Student: Which surface does this nanobody cover on its target, 4a-hydroxytetrahydrobiopterin dehydratase from Alphaproteobacteria?

The target sequence is: MNEKLLSYFLENNWEVRSDNKTALKVFKFKDFKCAFSWMILLAFVSENQNHHPEWKNVYNKIEVTLTTHDLGMLSERDVNLAKEMDKEFEKYIQKV

The starting nanobody is: QVQLQESGGGLVQPGGSLRLSCAASGFTFSSLQLRWYRQAPGEEREFVAFISTGGRYTNYADSVKGRFTISRDNGKNTLYLQMNSLKPEDTAVYFCVAIDQNQDVSWGQGTQVTVSS

Tutor: It covers two helical stretches and the loops following them. Binder CDR2 meets target S7, Y8 and E11, binder Q33 lies against target N12 and N13, and binder R35, Y37 and F47 gather around target E90. All structures and binding changes here are computed from modelled interfaces rather than measured. Numbering is sequential along each chain, without an antibody scheme, and each design is compared with the incumbent, the best so far.

Student: Do R35F and S52G improve complementarity with the target?

Tutor: No, predicted binding worsens. In CDR1, phenylalanine keeps R35's contact with target I93 but loses its salt bridge to E90. In CDR2, glycine gives up S52's hydrogen bond to target E11. Binder N59 also replaces Y37 in bonding to the E90 side chain. Removing partners from these glutamates probably hurts, though the substitutions' effects can't be separated. Neither is kept.

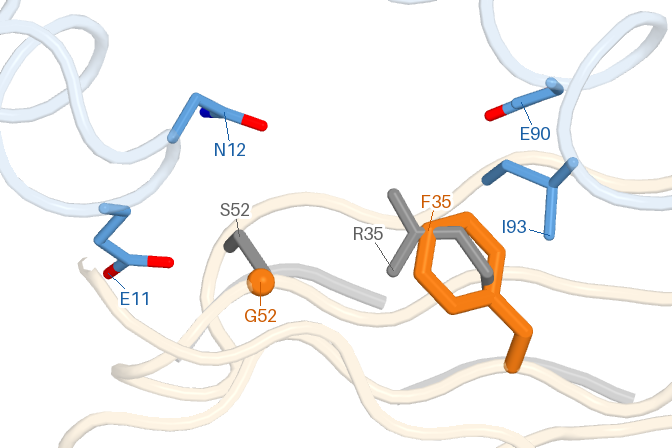
R35F and S52G near target E11, E90 and I93, with old side chains gray, new ones orange and target residues blue. Dashes in these pictures mark polar contacts in a single prediction; the discussion ignores those that don't recur across predictions.

Student: What's the binding outcome of Y57V with D100H?

Tutor: A large predicted reduction. Y57 in CDR2 rests against target S7, Y8 and E11, hydrogen-bonding to S7 and the backbones of K4 and Y8. In CDR3, the D100 backbone bonds to target N13. The altered binder can't be placed reliably, so there are no new contacts to interpret, and the starting design stays.

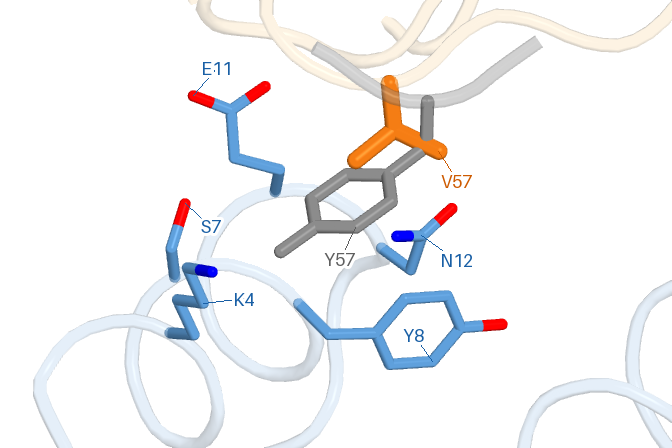
Y57V beside target K4, S7, Y8 and E11.

Student: Is the design with R56F and Y57S worse at binding than the incumbent?

Tutor: Yes, it's predicted to be worse. In CDR2, F56 keeps the backbone hydrogen bond to target E11 and leans on that residue, but loses arginine's bond to S7. Serine at 57 only grazes the helix that tyrosine covers. Either loss could matter, and both substitutions are dropped.

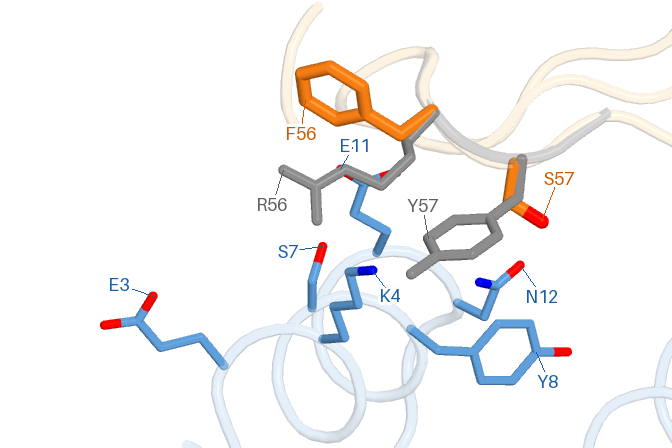
R56F and Y57S near target S7, Y8 and E11.

Student: After Q33L, does the binder hold the target more or less avidly?

Tutor: More avidly, the model suggests. Glutamine at this CDR1 position hydrogen-bonds to target N12 and N13, while leucine sits against both without those bonds. Perhaps they barely repay the cost of taking a polar amide out of water. Q33L joins the incumbent.

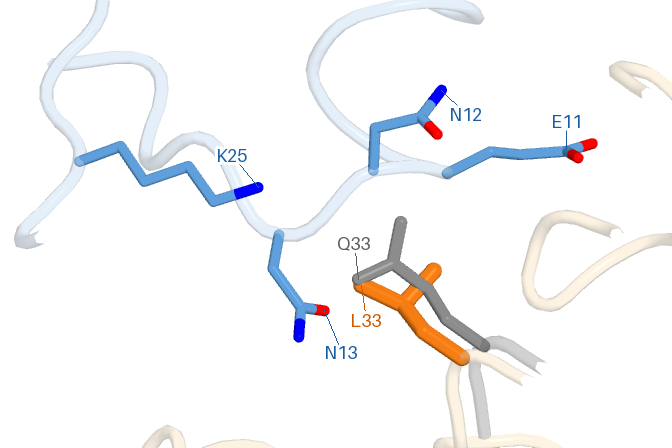
Q33L beside target N12 and N13.

Student: Does L33V leave binding unchanged?

Tutor: Yes, predicted binding is about the same. The shorter valine still meets target N12 but no longer reaches N13, suggesting that leucine's extra reach adds little. L33 stays.

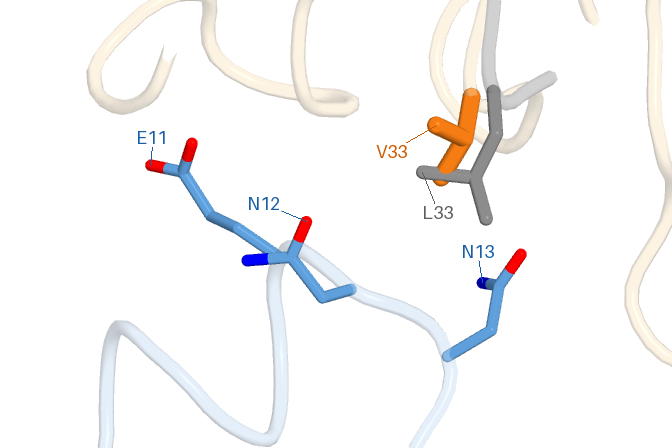
L33V near target E11, N12 and N13.

Student: Is binding enhanced by S31T with D104H?

Tutor: No, it's essentially unaltered in the prediction. Serine and threonine at CDR1 position 31 both just brush target N13. In CDR3, D104 skims target K28, and histidine finds no lasting partner. Little contact is at stake, and neither substitution is kept.

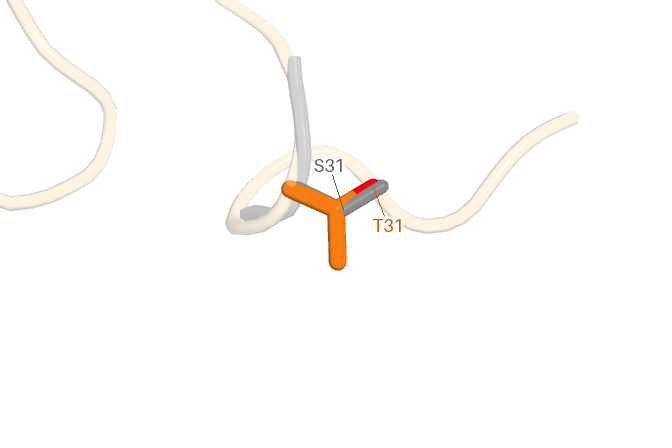
S31T, with no target residue close enough to draw.

Student: Do L33T and G54K give a better fit to the target?

Tutor: Yes, computed binding improves. Lysine in CDR2 keeps glycine's backbone hydrogen bond to target E11 and adds packing against it, with a positive charge that may suit this acidic spot. Threonine touches target N12 and N13 more lightly than leucine does. Elsewhere, binder N102 gains a backbone bond to target K28, and binder V105 replaces Y37 against target I93. Neither substitution can take sole credit, and both carry forward.

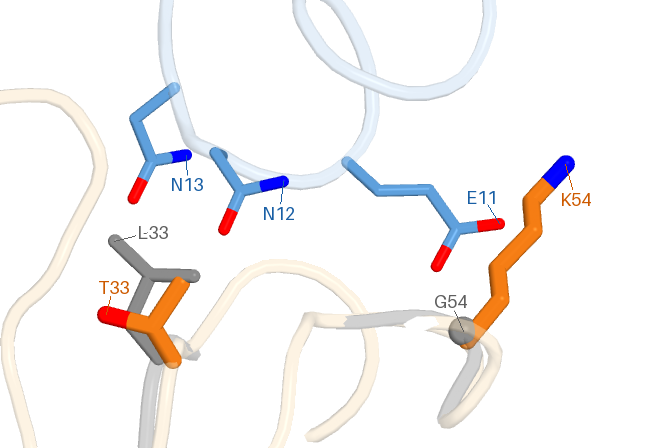
L33T and G54K near target E11, N12 and N13.

Student: What happens to binding with Y57W?

Tutor: No meaningful shift is predicted. Tryptophan loses tyrosine's hydrogen bonds to target S7 and the Y8 backbone, yet lies against K4, Y8 and E11. A broad aromatic face seems able to serve here without those bonds. The incumbent keeps Y57.

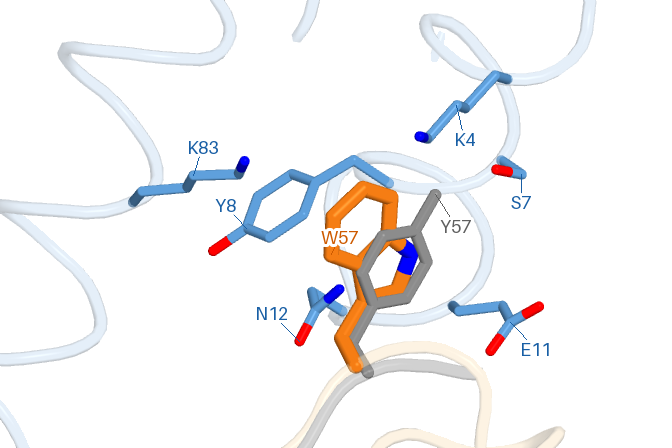
Y57W beside target K4, S7, Y8 and E11.

Student: Does the design with F50W and N102Y bind worse than the incumbent?

Tutor: Yes, worse in the model. F50 in CDR2 only skirts target N12 and E90, whereas tryptophan presses against N12. In CDR3, N102's backbone bond to target K28 disappears, and tyrosine makes no stable contact. The added bulk or the lost bond could be responsible, and the pair is discarded.

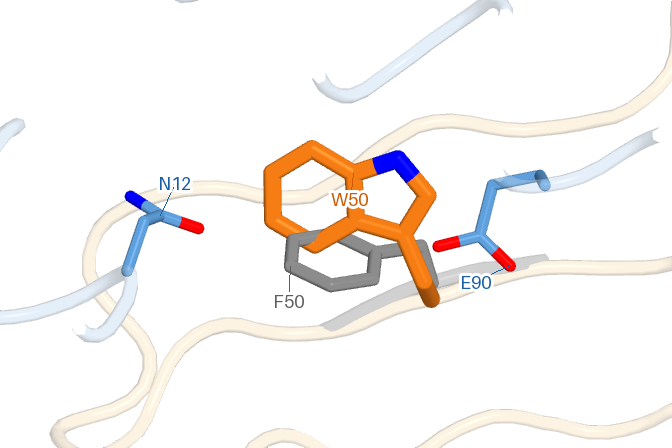
F50W near target N12 and E90.

Student: With Y57T, is binding more or less avid?

Tutor: Less avid, by prediction. Threonine hardly reaches target Y8, E11 and N12, and tyrosine's hydrogen bonds are gone. Binder R56 also loses its bond to target S7. A small hydroxyl-bearing side chain apparently can't replace the ring, so Y57 stays.

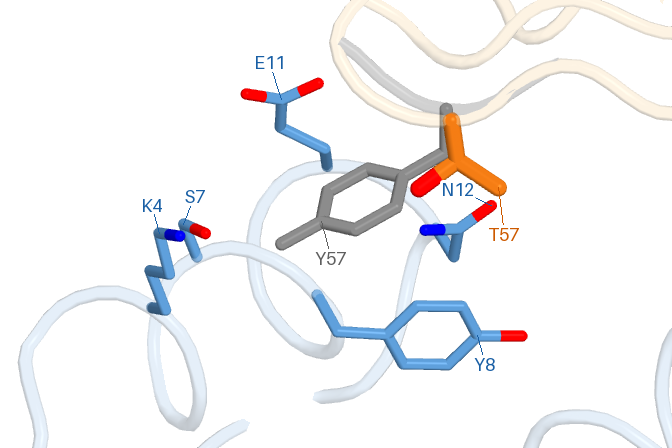
Y57T beside target S7, Y8, E11 and N12.

Student: Does N102Y alone leave binding unchanged?

Tutor: Yes, about unchanged in the model, and it isn't adopted. The bond to target K28 survives, using backbone atoms that either residue supplies. This points to F50W, alone or in combination, as the likely trouble in the earlier pair.

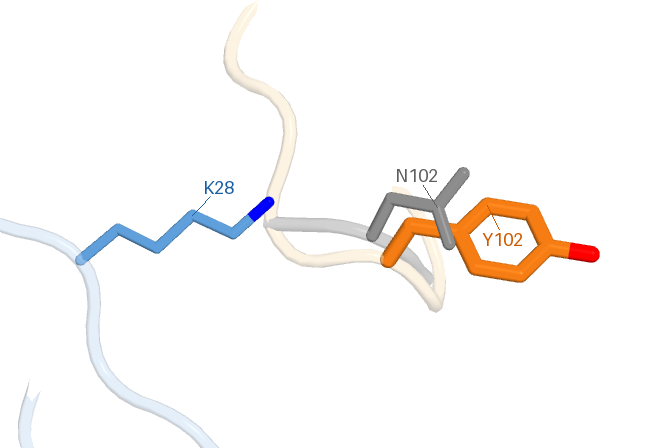
N102Y beside target K28.

Student: Does R56N enhance binding?

Tutor: No, predicted binding is essentially unaltered. In the incumbent, R56 hydrogen-bonds to target S7 and forms a salt bridge with E11. Asparagine loses both, but keeps the backbone bond and packing at E11 and adds a side-chain hydrogen bond there, which may compensate. R56 remains.

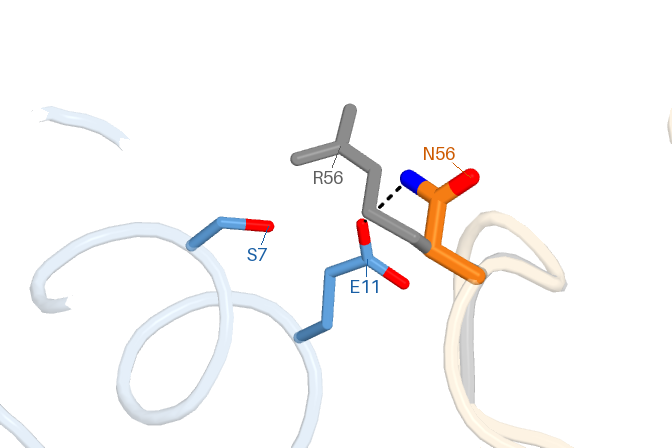
R56N near target S7 and E11.

Student: Do T53L and Y57R improve complementarity?

Tutor: No, modelled binding worsens. In CDR2, leucine keeps the backbone pairing with target E11 and reaches N13, though it lacks threonine's bonding hydroxyl. Arginine retains only Y8 among tyrosine's target partners and brings a positive charge close to target K83. Binder R56 loses its S7 bond and E11 salt bridge, and binder N102 its K28 bond. Repulsion and lost contacts may both contribute, and neither substitution is kept.

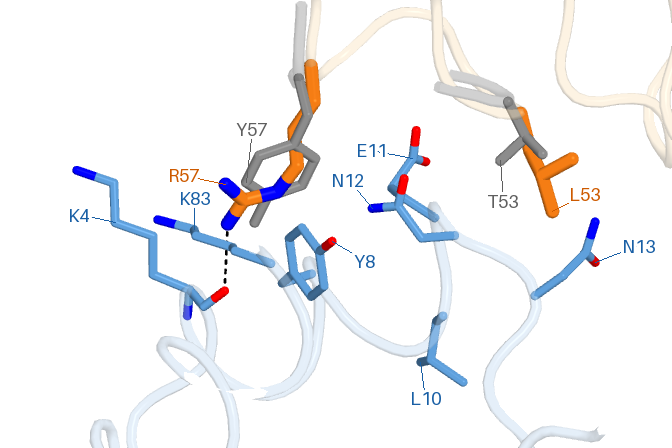
T53L and Y57R near target Y8, E11, N13 and K83.

Student: What's the outcome of V97I?

Tutor: No meaningful shift in computed binding. V97 in CDR3 has only glancing contact with target I93, and isoleucine has none that persists. Binder F47 and V105 lose their respective contacts with target E90 and I93, at no evident cost. V97 stays.

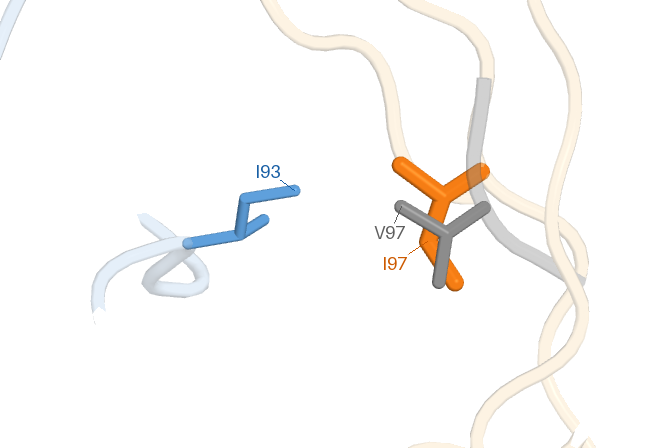
V97I near target I93.

Student: Is the Y57I design a weaker binder than the incumbent?

Tutor: Yes, it's expected to be weaker, so it's set aside. Isoleucine meets target Y8, but lacks tyrosine's hydrogen bonds and its reach to S7 and E11. Farther away, contacts around target I93, K95 and V96 reshuffle. Hydrophobicity alone seems insufficient at 57.

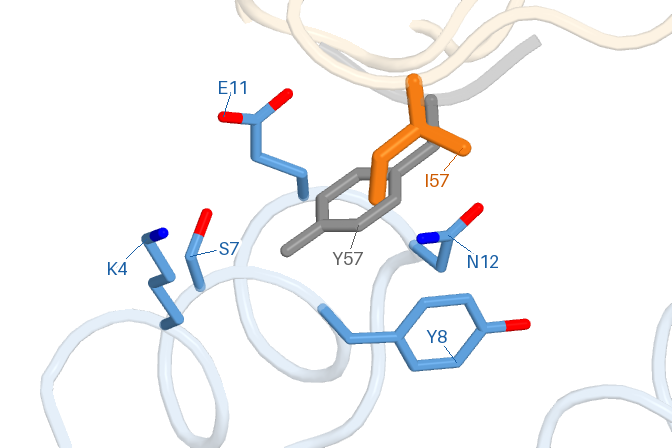
Y57I beside target S7, Y8 and E11.

Student: After Y57L, does the binder hold on more or less avidly?

Tutor: Less avidly, it appears from the prediction. Leucine likewise keeps only target Y8, so different branching doesn't recover the ring's coverage. Binder Y37 replaces R35 against target I93, while binder Q103 and W107 lose touch with target K28 and K95, respectively. Y57 is retained.

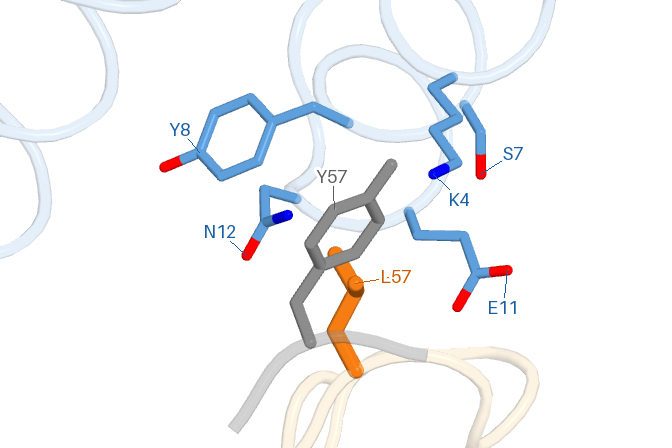
Y57L beside target S7, Y8 and E11.

Student: Does Q103W leave binding unchanged?

Tutor: No, predicted binding goes up. Glutamine in CDR3 rests against target K28. Tryptophan instead lies across K25 and V26 on the target strand and hydrogen-bonds to the N13 backbone, so its broad ring and NH donor plausibly both suit this site. Binder T33 also gains packing against target N12 and N13 and a bond to N13. Binder I99 and V105 leave target I93, and binder T53 loses its side-chain bond to the E11 backbone. Q103W carries forward.

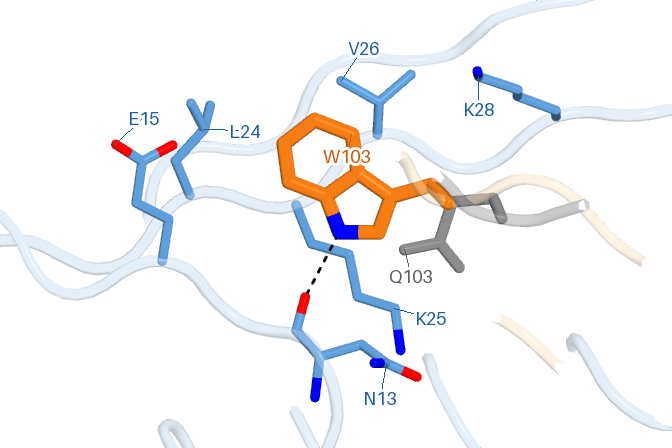
Q103W near target N13, K25, V26 and K28.

Student: Is binding enhanced by S31T alone?

Tutor: No, it's computed to be much the same. Either residue only brushes target N13. Binder W107 gains a hydrogen bond to the target Q94 backbone, with no apparent benefit, and S31 stays.

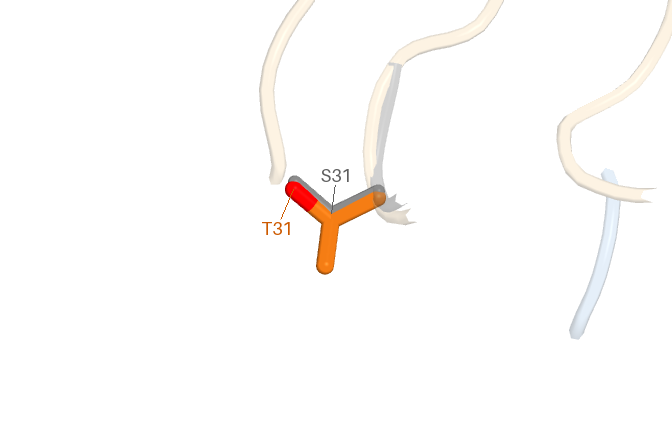
S31T, with no target residue within drawing range.

Student: Which design is best overall?

Tutor: The one carrying Q33T, G54K and Q103W, which is predicted to bind far better than the start, with a confidently modelled interface.

Its sequence is: QVQLQESGGGLVQPGGSLRLSCAASGFTFSSLTLRWYRQAPGEEREFVAFISTKGRYTNYADSVKGRFTISRDNGKNTLYLQMNSLKPEDTAVYFCVAIDQNWDVSWGQGTQVTVSS

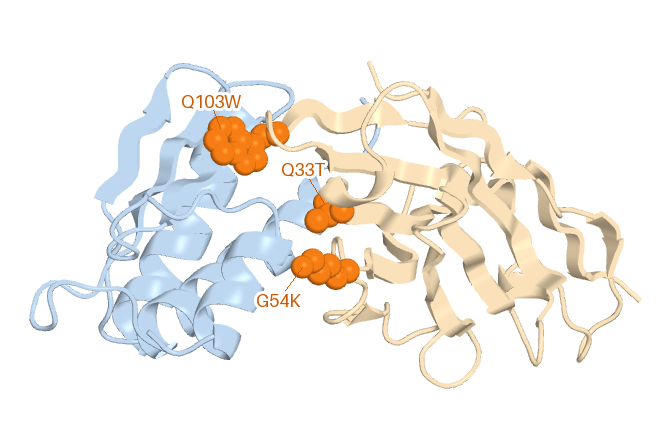
The whole final complex, with the target pale blue, the binder pale orange and the side chains from Q33T, G54K and Q103W as orange spheres.

Student: What does this target want from a binder?

Tutor: The predictions favor a CDR2 that surrounds target E11 with hydrogen bonds and packing, here from S52, T53, K54 and R56, though asparagine also serves at 56. They favor a large aromatic at binder 57, tyrosine or tryptophan, against the helix around target Y8, and tryptophan at binder 103 against target K25 and V26. At binder 33, facing target N12 and N13, leucine beats glutamine, valine matches leucine, and threonine does well alongside K54. Binder R35, Y37, F47 and W107 cover the patch around target E90 and I93.

They disfavor small or aliphatic residues at 57. On the less certain evidence of paired substitutions, they also argue against arginine there, tryptophan at 50, and removing the polar side chains at 35 and 52 together. The substitutions at 31, 97 and 102, taken singly, offer no predicted gain.